# Fitting a helical minibinder to a Tardiphaga phasin

A long, largely nonpolar protein surface poses a problem of fit. Its exposed side chains offer plenty of area to bury, but a partner must follow their contours while accommodating the charges scattered among them. The target here, a phasin protein from Tardiphaga, presents such a surface along its helices. The binder is a 77-residue minibinder that meets it with two helices of its own.

Target sequence: MFASTLVAMTEASLLGFEASRVVALRMQVFMLGGTAAWDEADLMVREKTKAFGRAFLDLAAGSSQSAVCADLRTIVKENYDRLSERH

Starting binder: DDFEDIIEFLTLLEKKLRRNYDKAKEFLEEDLEDDDDEIVEEAIEFLKFIYELFRTDVKAPLEVLRKAAKDKKDDKD

Computed backbone of the complex, before any changes:
């Protein structure tokens, strides 16, 4: 209980930090305007809708919070890498 | 303008996320009622955490975009 709760809280905290970094990079793309901003907005809508739905289905199927969090962190890392490389 | 259109588009995302969370919560409460209440409640709490995180991810850029749209109009004058 204690060790697995600590791991879940740590992963959730890392997810929050990593997501805030992606948001900061995403804001820079939005400030450019035009096609780049629209492509990023569209991607954000589709990714968050899909990510939320997947998290829900996994939890409903009995997946652990840690597994769902890890999947979300993978998505956030891919966005960070994409936005950092294209900047 | 582009900023105002993107602001409207992301505002709809915020509303969609809330609607999706409400439906998901209803499903977990209804379709898992045979499960331990603690297990269902923990799943709902974690899903709420995800919803709040996504909502914050949308609200932060909305604030910046609204300021930028206002500044852009002021610069034209």
């Amino acid at each position: 209980m204690f060790a697995s709760t600590l791991v879940a809280m740590t992963e959730a905290s890392l997810l929050g930090f990593e997501a805030s970094r992606v948001v900061a990079l995403r804001m820079q793309v939005f400030m450019l305007g035009g096609t780049a901003a629209w492509d990023e907005a569209d991607l954000m809508v589709r990714e968050k809708t899909k990510a939320f739905g997947r998290a829900f289905l996994d939890l409903a199927a009995g997946s652990s919070q840690s597994a769902v969090c890890a999947d979300l962190r993978t998505i956030v890392k891919e966005n960070y890498d994409r936005l950092s490389e294209r900047h | 303008d582009d900023f105002e259109d993107i602001i409207e588009f992301l505002t709809l995302l915020e509303k969609k996320l809330r609607r999706n969370y409400d439906k998901a919560k209803e499903f977990l409460e209804e379709d898992l009622e045979d499960d331990d209440d603690e297990i269902v409640e923990e799943a709902i709490e974690f899903l709420k955490f995800i919803y709040e995180l996504f909502r914050t991810d949308v609200k932060a850029p909305l604030e910046v975009l609204r300021k930028a749209a206002k500044d852009k109009k002021d610069d034209k004058d």

All structures and outcomes below are computed predictions, plausible but untested by experiment. Each round makes one or more replacements in the template, the best binder found up to that point, and compares the variant with it.

## Round 1: L17I

In the L17I variant, predicted recognition of the target is poorer than in the template. Leu17, on the binder's first helix, only grazes target Lys48, as does isoleucine. Farther away, binder Val58 gains contact with Lys48, while binder Leu28 loses target Ala60. Isoleucine branches close to the backbone and may sit less comfortably in this helix, but the local contacts leave the decline unexplained. Leu17 stays.

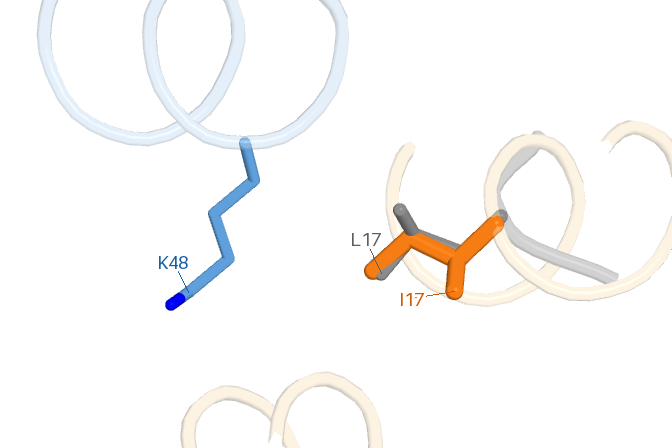
L17I beside target Lys48, with the old side chain in gray, the new one in orange and the target's residues in blue. The close-ups each come from a single predicted structure, whose polar contacts are dashed; a bond that most other predictions lack is treated as absent in the text.

## Round 2: L17Y/L28Q

The binder bearing L17Y/L28Q is predicted to engage the target far less tightly than the template does. The variant cannot be placed reliably, so its contacts are unknown. In the template, Leu28 of the first helix lies against target Phe56 and Ala60, a nonpolar patch that would poorly satisfy glutamine's amide. Tyrosine also adds bulk at binder position 17. Either could be responsible, and neither is kept.

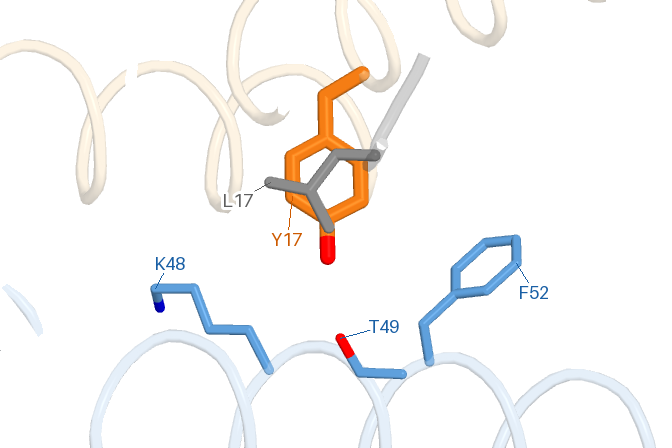
The L17Y replacement near target Lys48, Thr49 and Phe52.

## Round 3: L53V

The modelled interaction between the target and the L53V variant suffers. Leu53 reaches from the binder's second helix to target Leu15 and Ala19. Valine, one carbon shorter, loses Leu15 and merely brushes target Gly16 and Ala19. Nonpolar character alone thus appears insufficient here: the side chain must also span the gap. The template retains leucine.

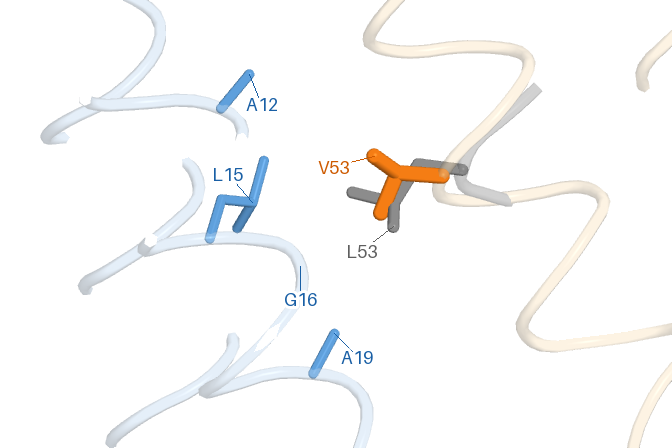
L53V opposite target Ala12, Leu15, Gly16 and Ala19.

## Round 4: D2Y/L17F

If the binder takes on D2Y/L17F, its engagement with the target will likely be severely impaired. No dependable arrangement of the complex emerges. Asp2, at the start of the first helix, accepts a hydrogen bond from the backbone of target Gly34, which tyrosine may not reproduce. This is also another large decline involving a ring at binder position 17, although neither ring is tested alone. The pair is discarded.

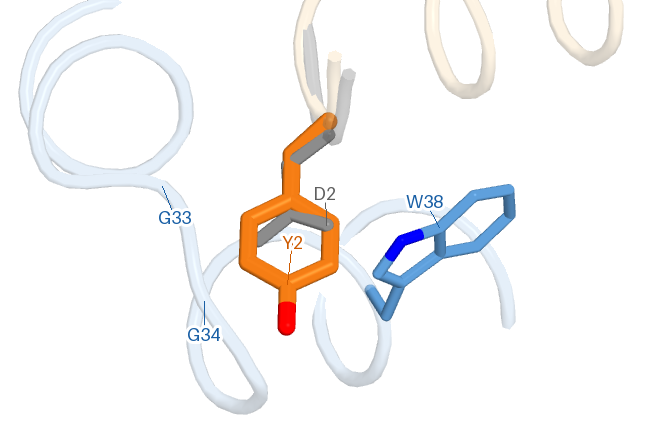
The D2Y replacement near target Gly33, Gly34 and Trp38.

## Round 5: P61S

Compared with the template, P61S gives stronger predicted binding. Pro61 sits within the binder's second helix, against target Met27 and Phe30. Serine keeps Phe30 and exchanges Met27 for target Met44. One turn away, binder Asp57 adds a salt bridge to target Arg26 and a contact with Met44, while binder Phe3 reaches target Gly33.

Proline lacks the amide hydrogen needed for regular helical hydrogen bonding. Removing it may let the helix settle so that Asp57 can pair with Arg26 as well as its existing partner, target Lys48. The P61S variant becomes the template.

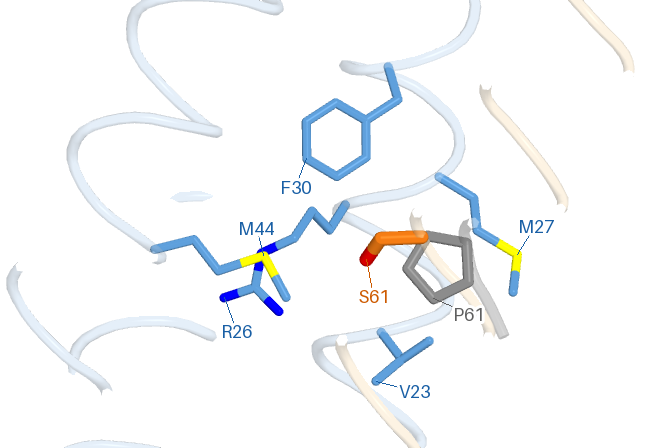
P61S among target Val23, Arg26, Met27, Phe30 and Met44.

## Round 6: L32V/V58R

The L32V/V58R variant is predicted to be much less able to bind the target. Binder Val58, on the second helix, rests against target Met44 and Lys48. Arginine keeps only a faint contact with Met44 and brings positive charge to a region that already holds a lysine, a plausible source of repulsion. Shortening binder Leu32 also removes a marginal contact with target Ala60. The effects cannot be separated, and both replacements are dropped.

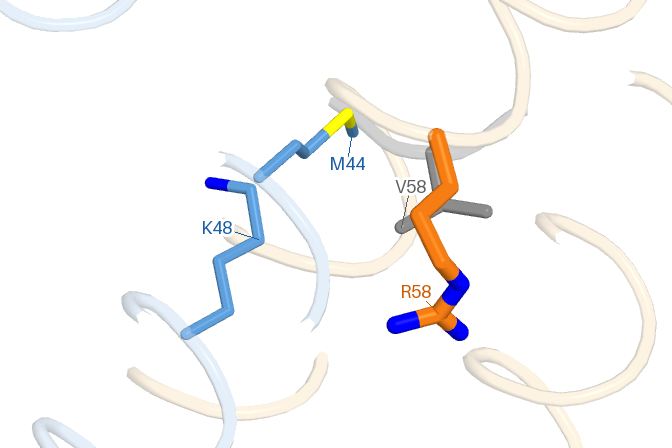
The V58R replacement beside target Met44 and Lys48.

## Round 7: L13I/Y21I

In the L13I/Y21I variant, computed recognition of the target is far poorer than in the template. The binder's position becomes too uncertain to assign new contacts. Both original residues line the first helix, Leu13 against target Met44 and Val45, and Tyr21 against target Phe52. Isoleucine alters the branching of one and removes the aromatic face of the other, so either fit could be spoiled. The template is unchanged.

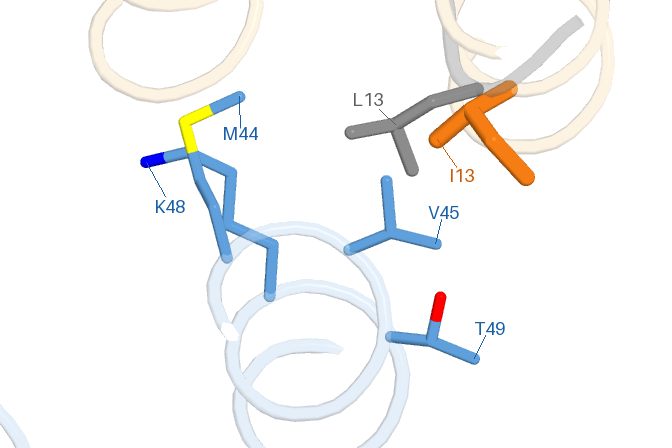
The L13I replacement near target Met44, Val45, Lys48 and Thr49.

## Round 8: A68Q

The binder bearing A68Q is expected to engage the target about as tightly as the template does. Ala68, late in the second helix, is just within reach of target Met31, and the longer glutamine makes fuller contact. At this edge of the interface, the extra burial may be too modest to matter. Alanine is retained.

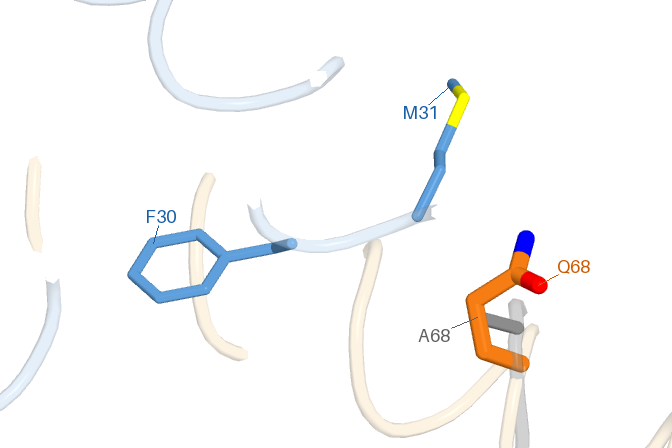
A68Q next to target Phe30 and Met31.

## Round 9: A24G

The predicted interaction between the target and the A24G variant is weakened. The methyl group of Ala24, on the binder's first helix, meets the ring of target Phe56, which glycine scarcely reaches. Binder Leu28 also leaves Phe56 and picks up target Leu59, while binder Ile50 and Tyr51 gain target Phe52. Reduced cover on Phe56 and glycine's flexibility may contribute a cost in this template, which keeps Ala24.

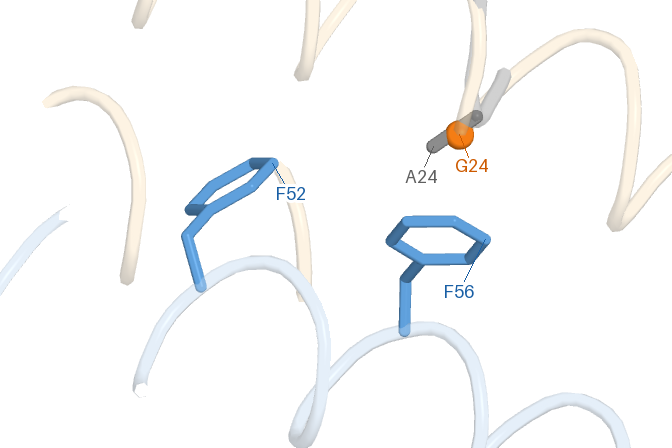
A24G facing target Phe52 and Phe56.

## Round 10: D2M

If the binder takes on D2M, its engagement with the target will likely be preserved. In the current template, Asp2 forms hydrogen bonds with target Trp38 and the backbone of target Gly34. Methionine gives up both and simply leans on Gly34. Such bonds at an exposed helix end compete with water and may contribute little overall. With no clear gain, Asp2 stays.

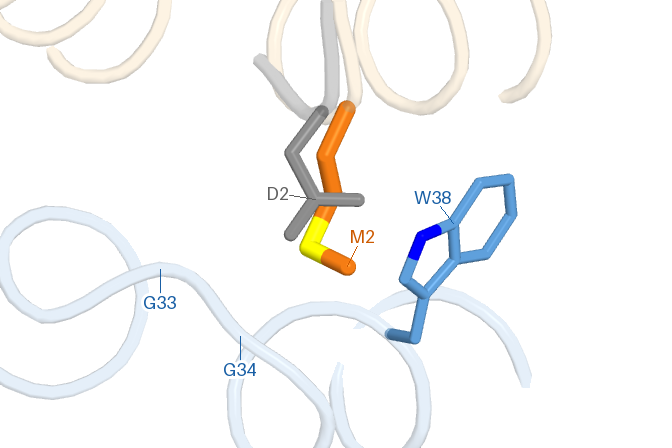
D2M beside target Gly33, Gly34 and Trp38.

## Round 11: L17G/L65W

Against the template, L17G/L65W gives weaker predicted binding. Binder Leu65, on the second helix, contacts target Phe30, and tryptophan extends this to target Ala37, Trp38 and Ala41. However, binder Phe3, Ile6 and Phe9 lose target Gly33, Ala37 and Trp38, respectively, suggesting that the large ring competes with the first helix for space.

Gly17 trades a light touch on target Lys48 for one on target Phe56, and binder Asn20 and Tyr21 also reach Phe56, consistent with a shifted helix. Glycine may itself destabilize that helix, so tryptophan cannot be singled out. Neither is carried forward.

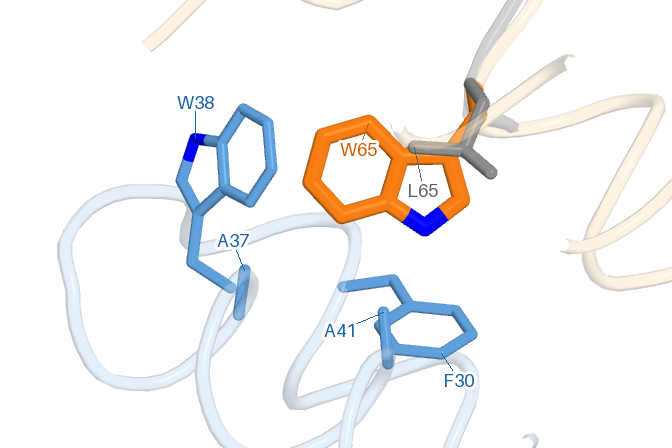
The L65W replacement with target Phe30, Ala37, Trp38 and Ala41, the old binder superimposed on the new pose.

## Round 12: N20A

The N20A variant is predicted to be about as able to bind the target as the template. Asn20, on the binder's first helix, adjoins target Phe52. Alanine maintains that contact, and binder Ile50 and Tyr51 also meet the ring. The asparagine amide therefore seems dispensable, but removing it brings no clear advantage, and the template stands.

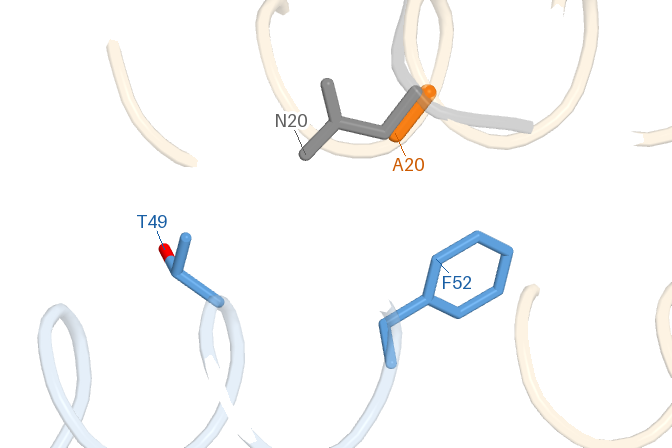
N20A near target Thr49 and Phe52.

## Round 13: L53K

In the L53K variant, modelled recognition of the target falls far below that of the template. Lysine loses the contacts of binder Leu53 with target Leu15 and Ala19, and only skims target Gly16. It has ample length, but this nonpolar patch offers its charge no partner. Together with the valine result, this suggests a need for both reach and hydrophobicity. Leu53 remains.

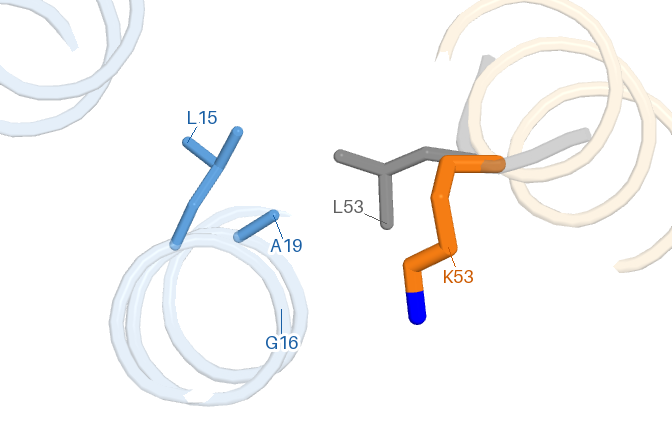
L53K opposite target Leu15, Gly16 and Ala19.

## Round 14: R19K/D31R

The binder bearing R19K/D31R is predicted to engage the target more tightly than the template does. Neither position, both on the first helix, makes a persistent contact with the target before or after replacement. Elsewhere, binder Ala43 gains target Leu59 and binder Ile50 gains target Phe52, while binder Glu42 loses a backbone hydrogen bond to target Gln65.

R19K conserves charge, whereas D31R reverses one in a strongly acidic stretch of the binder and may ease internal repulsion. The contacts do not establish a cause, and neither replacement is tested alone. Both join P61S in the new template.

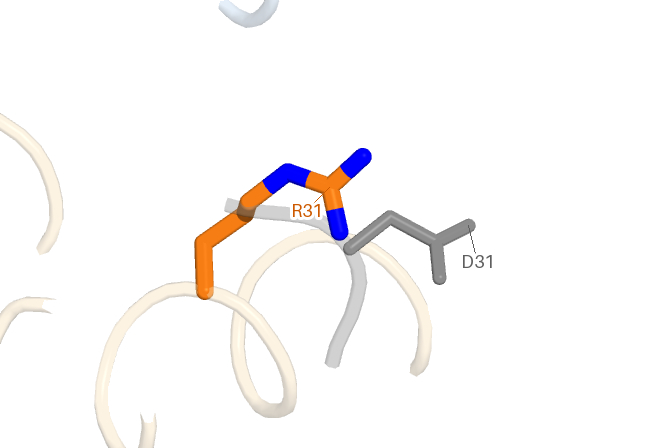
The D31R replacement, with the old binder superimposed on the new pose and no target residue close enough to draw.

## Round 15: L53V

On the updated template, the computed interaction between the target and the L53V variant suffers. Binder Leu53 still lies against target Leu15 and Ala19, whereas valine manages only a glancing contact with Ala19. The agreement with round 3 supports the inference that valine is too short for this patch. Leucine is kept.

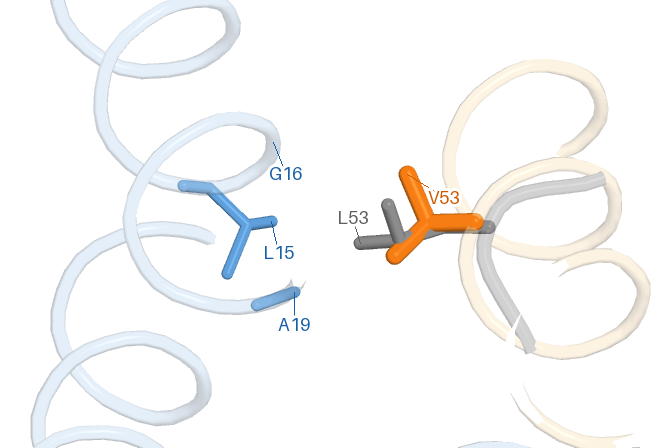
L53V facing target Leu15, Gly16 and Ala19.

## Round 16: E42S/D74E

If the binder takes on E42S/D74E, its engagement with the target will likely be little changed. Glu42, early in the second helix, now has no lasting contact with the target, and serine only fleetingly meets target Gln65. Binder position 74 stays clear of the target with either acid. Both sites seem peripheral, and the pair is not adopted.

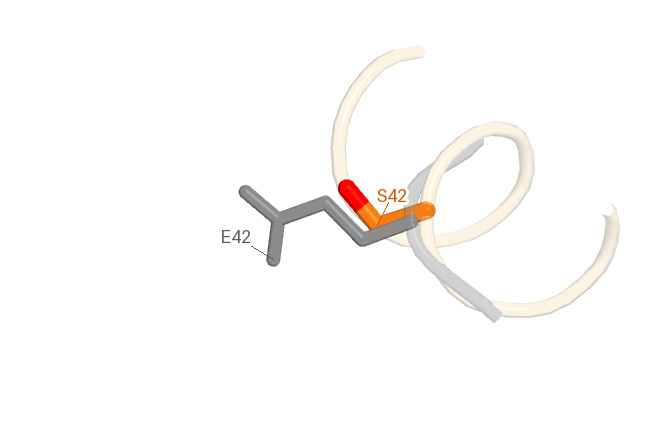
The E42S replacement, with no target residue close enough to draw.

## Round 17: D2E/F49M

Relative to the template, D2E/F49M gives weaker predicted binding. Binder Asp2 forms a hydrogen bond with target Trp38; glutamate instead bonds to the backbone of target Gly34 and contacts target Gly33. On the second helix, Met49 meets target Ala12 as Phe49 does. Binder Glu42 recovers its bond to target Gln65, but binder Leu10 loses target Phe30.

Since position 2 tolerates methionine, exchanging the rigid Phe49 ring for a flexible chain is a reasonable suspect, though unproven. Neither replacement is kept.

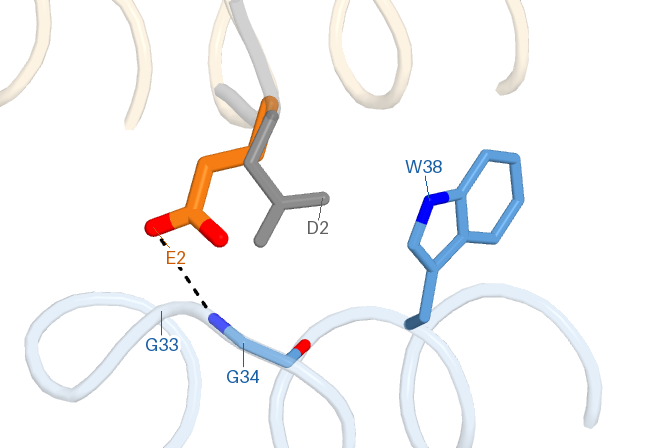
The D2E replacement near target Gly33, Gly34 and Trp38.

## Round 18: I6L

The I6L variant is expected to be roughly as able to bind the target as the template. At position 6 of the binder's first helix, both isomers nestle against target Ala37 and Trp38, and binder Leu17 gains firmer contact with target Lys48. This spot appears to accept either branching pattern. Ile6 stays.

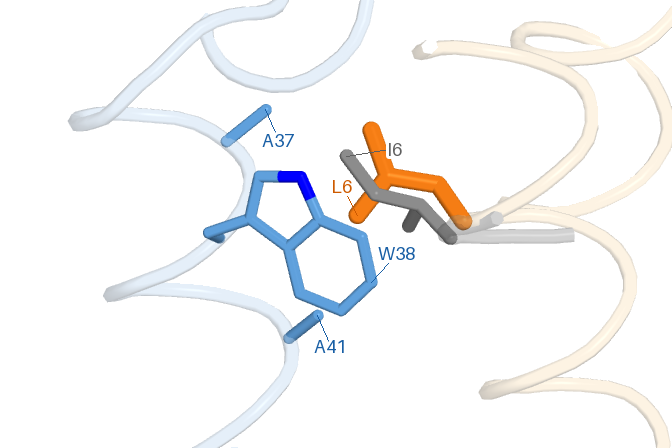
I6L beside target Ala37, Trp38 and Ala41.

## Round 19: A24G

In the A24G variant, predicted recognition of the target is about equal to that of the current template. Glycine again loses most of the contact between binder Ala24 and target Phe56. This time binder Leu28 keeps Phe56, binder Leu13 gains target Lys48, and binder Leu17 and Tyr51 gain target Phe52. The contrast with round 9 suggests that the methyl group's value depends on how its neighbors adjust. The template keeps alanine.

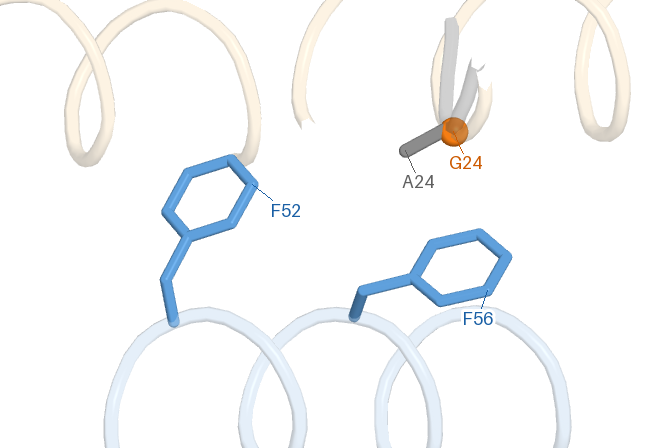
A24G opposite target Phe52 and Phe56.

## The resulting design

The best design overall is R19K/D31R/P61S. It is predicted to bind better than the starting design, and its interface is modelled with confidence.

Final binder: DDFEDIIEFLTLLEKKLRKNYDKAKEFLEERLEDDDDEIVEEAIEFLKFIYELFRTDVKASLEVLRKAAKDKKDDKD

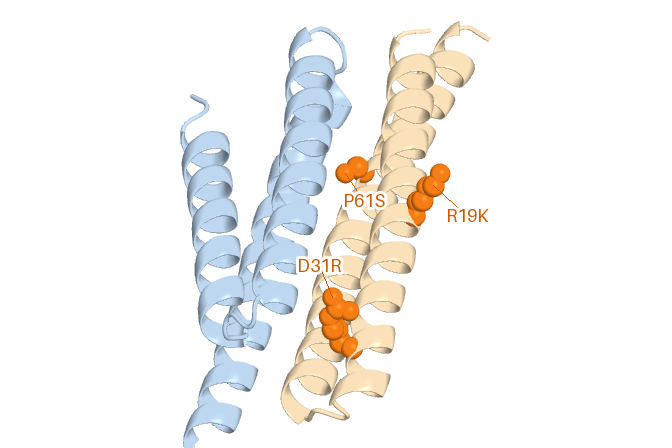
The whole final complex, with the target in pale blue, the binder in pale orange and the side chains that differ from the start as orange spheres.

## What this target wants from a binder

The predictions favor a continuous nonpolar face across both helices. On the first, binder Ile6 and Phe9 cover target Trp38, Leu13 meets target Met44 and Val45, Tyr21 meets target Phe52, and Ala24, Phe27 and Leu28 surround target Phe56. On the second, binder Phe46, Leu47, Ile50 and Phe54 cover the surface around target Phe52, Leu59 and Leu72, although these four are never varied.

Binder position 53 favors a nonpolar side chain with leucine's reach, and position 17 favors leucine over isoleucine. Position 61 favors serine over proline, possibly because it helps binder Asp57 pair with both target Arg26 and Lys48. Away from the interface, Lys19 and Arg31 are favored as a pair. Binder positions 2, 6, 20 and 68 each accept an alternative with little predicted effect.

The predictions argue against shortening or charging binder Leu53, and glycine at position 24 is neutral at best. On the weaker evidence of paired replacements, they also discourage rings at binder position 17, isoleucine at 13 and 21, glutamine at 28, methionine at 49, arginine at 58 and tryptophan at 65.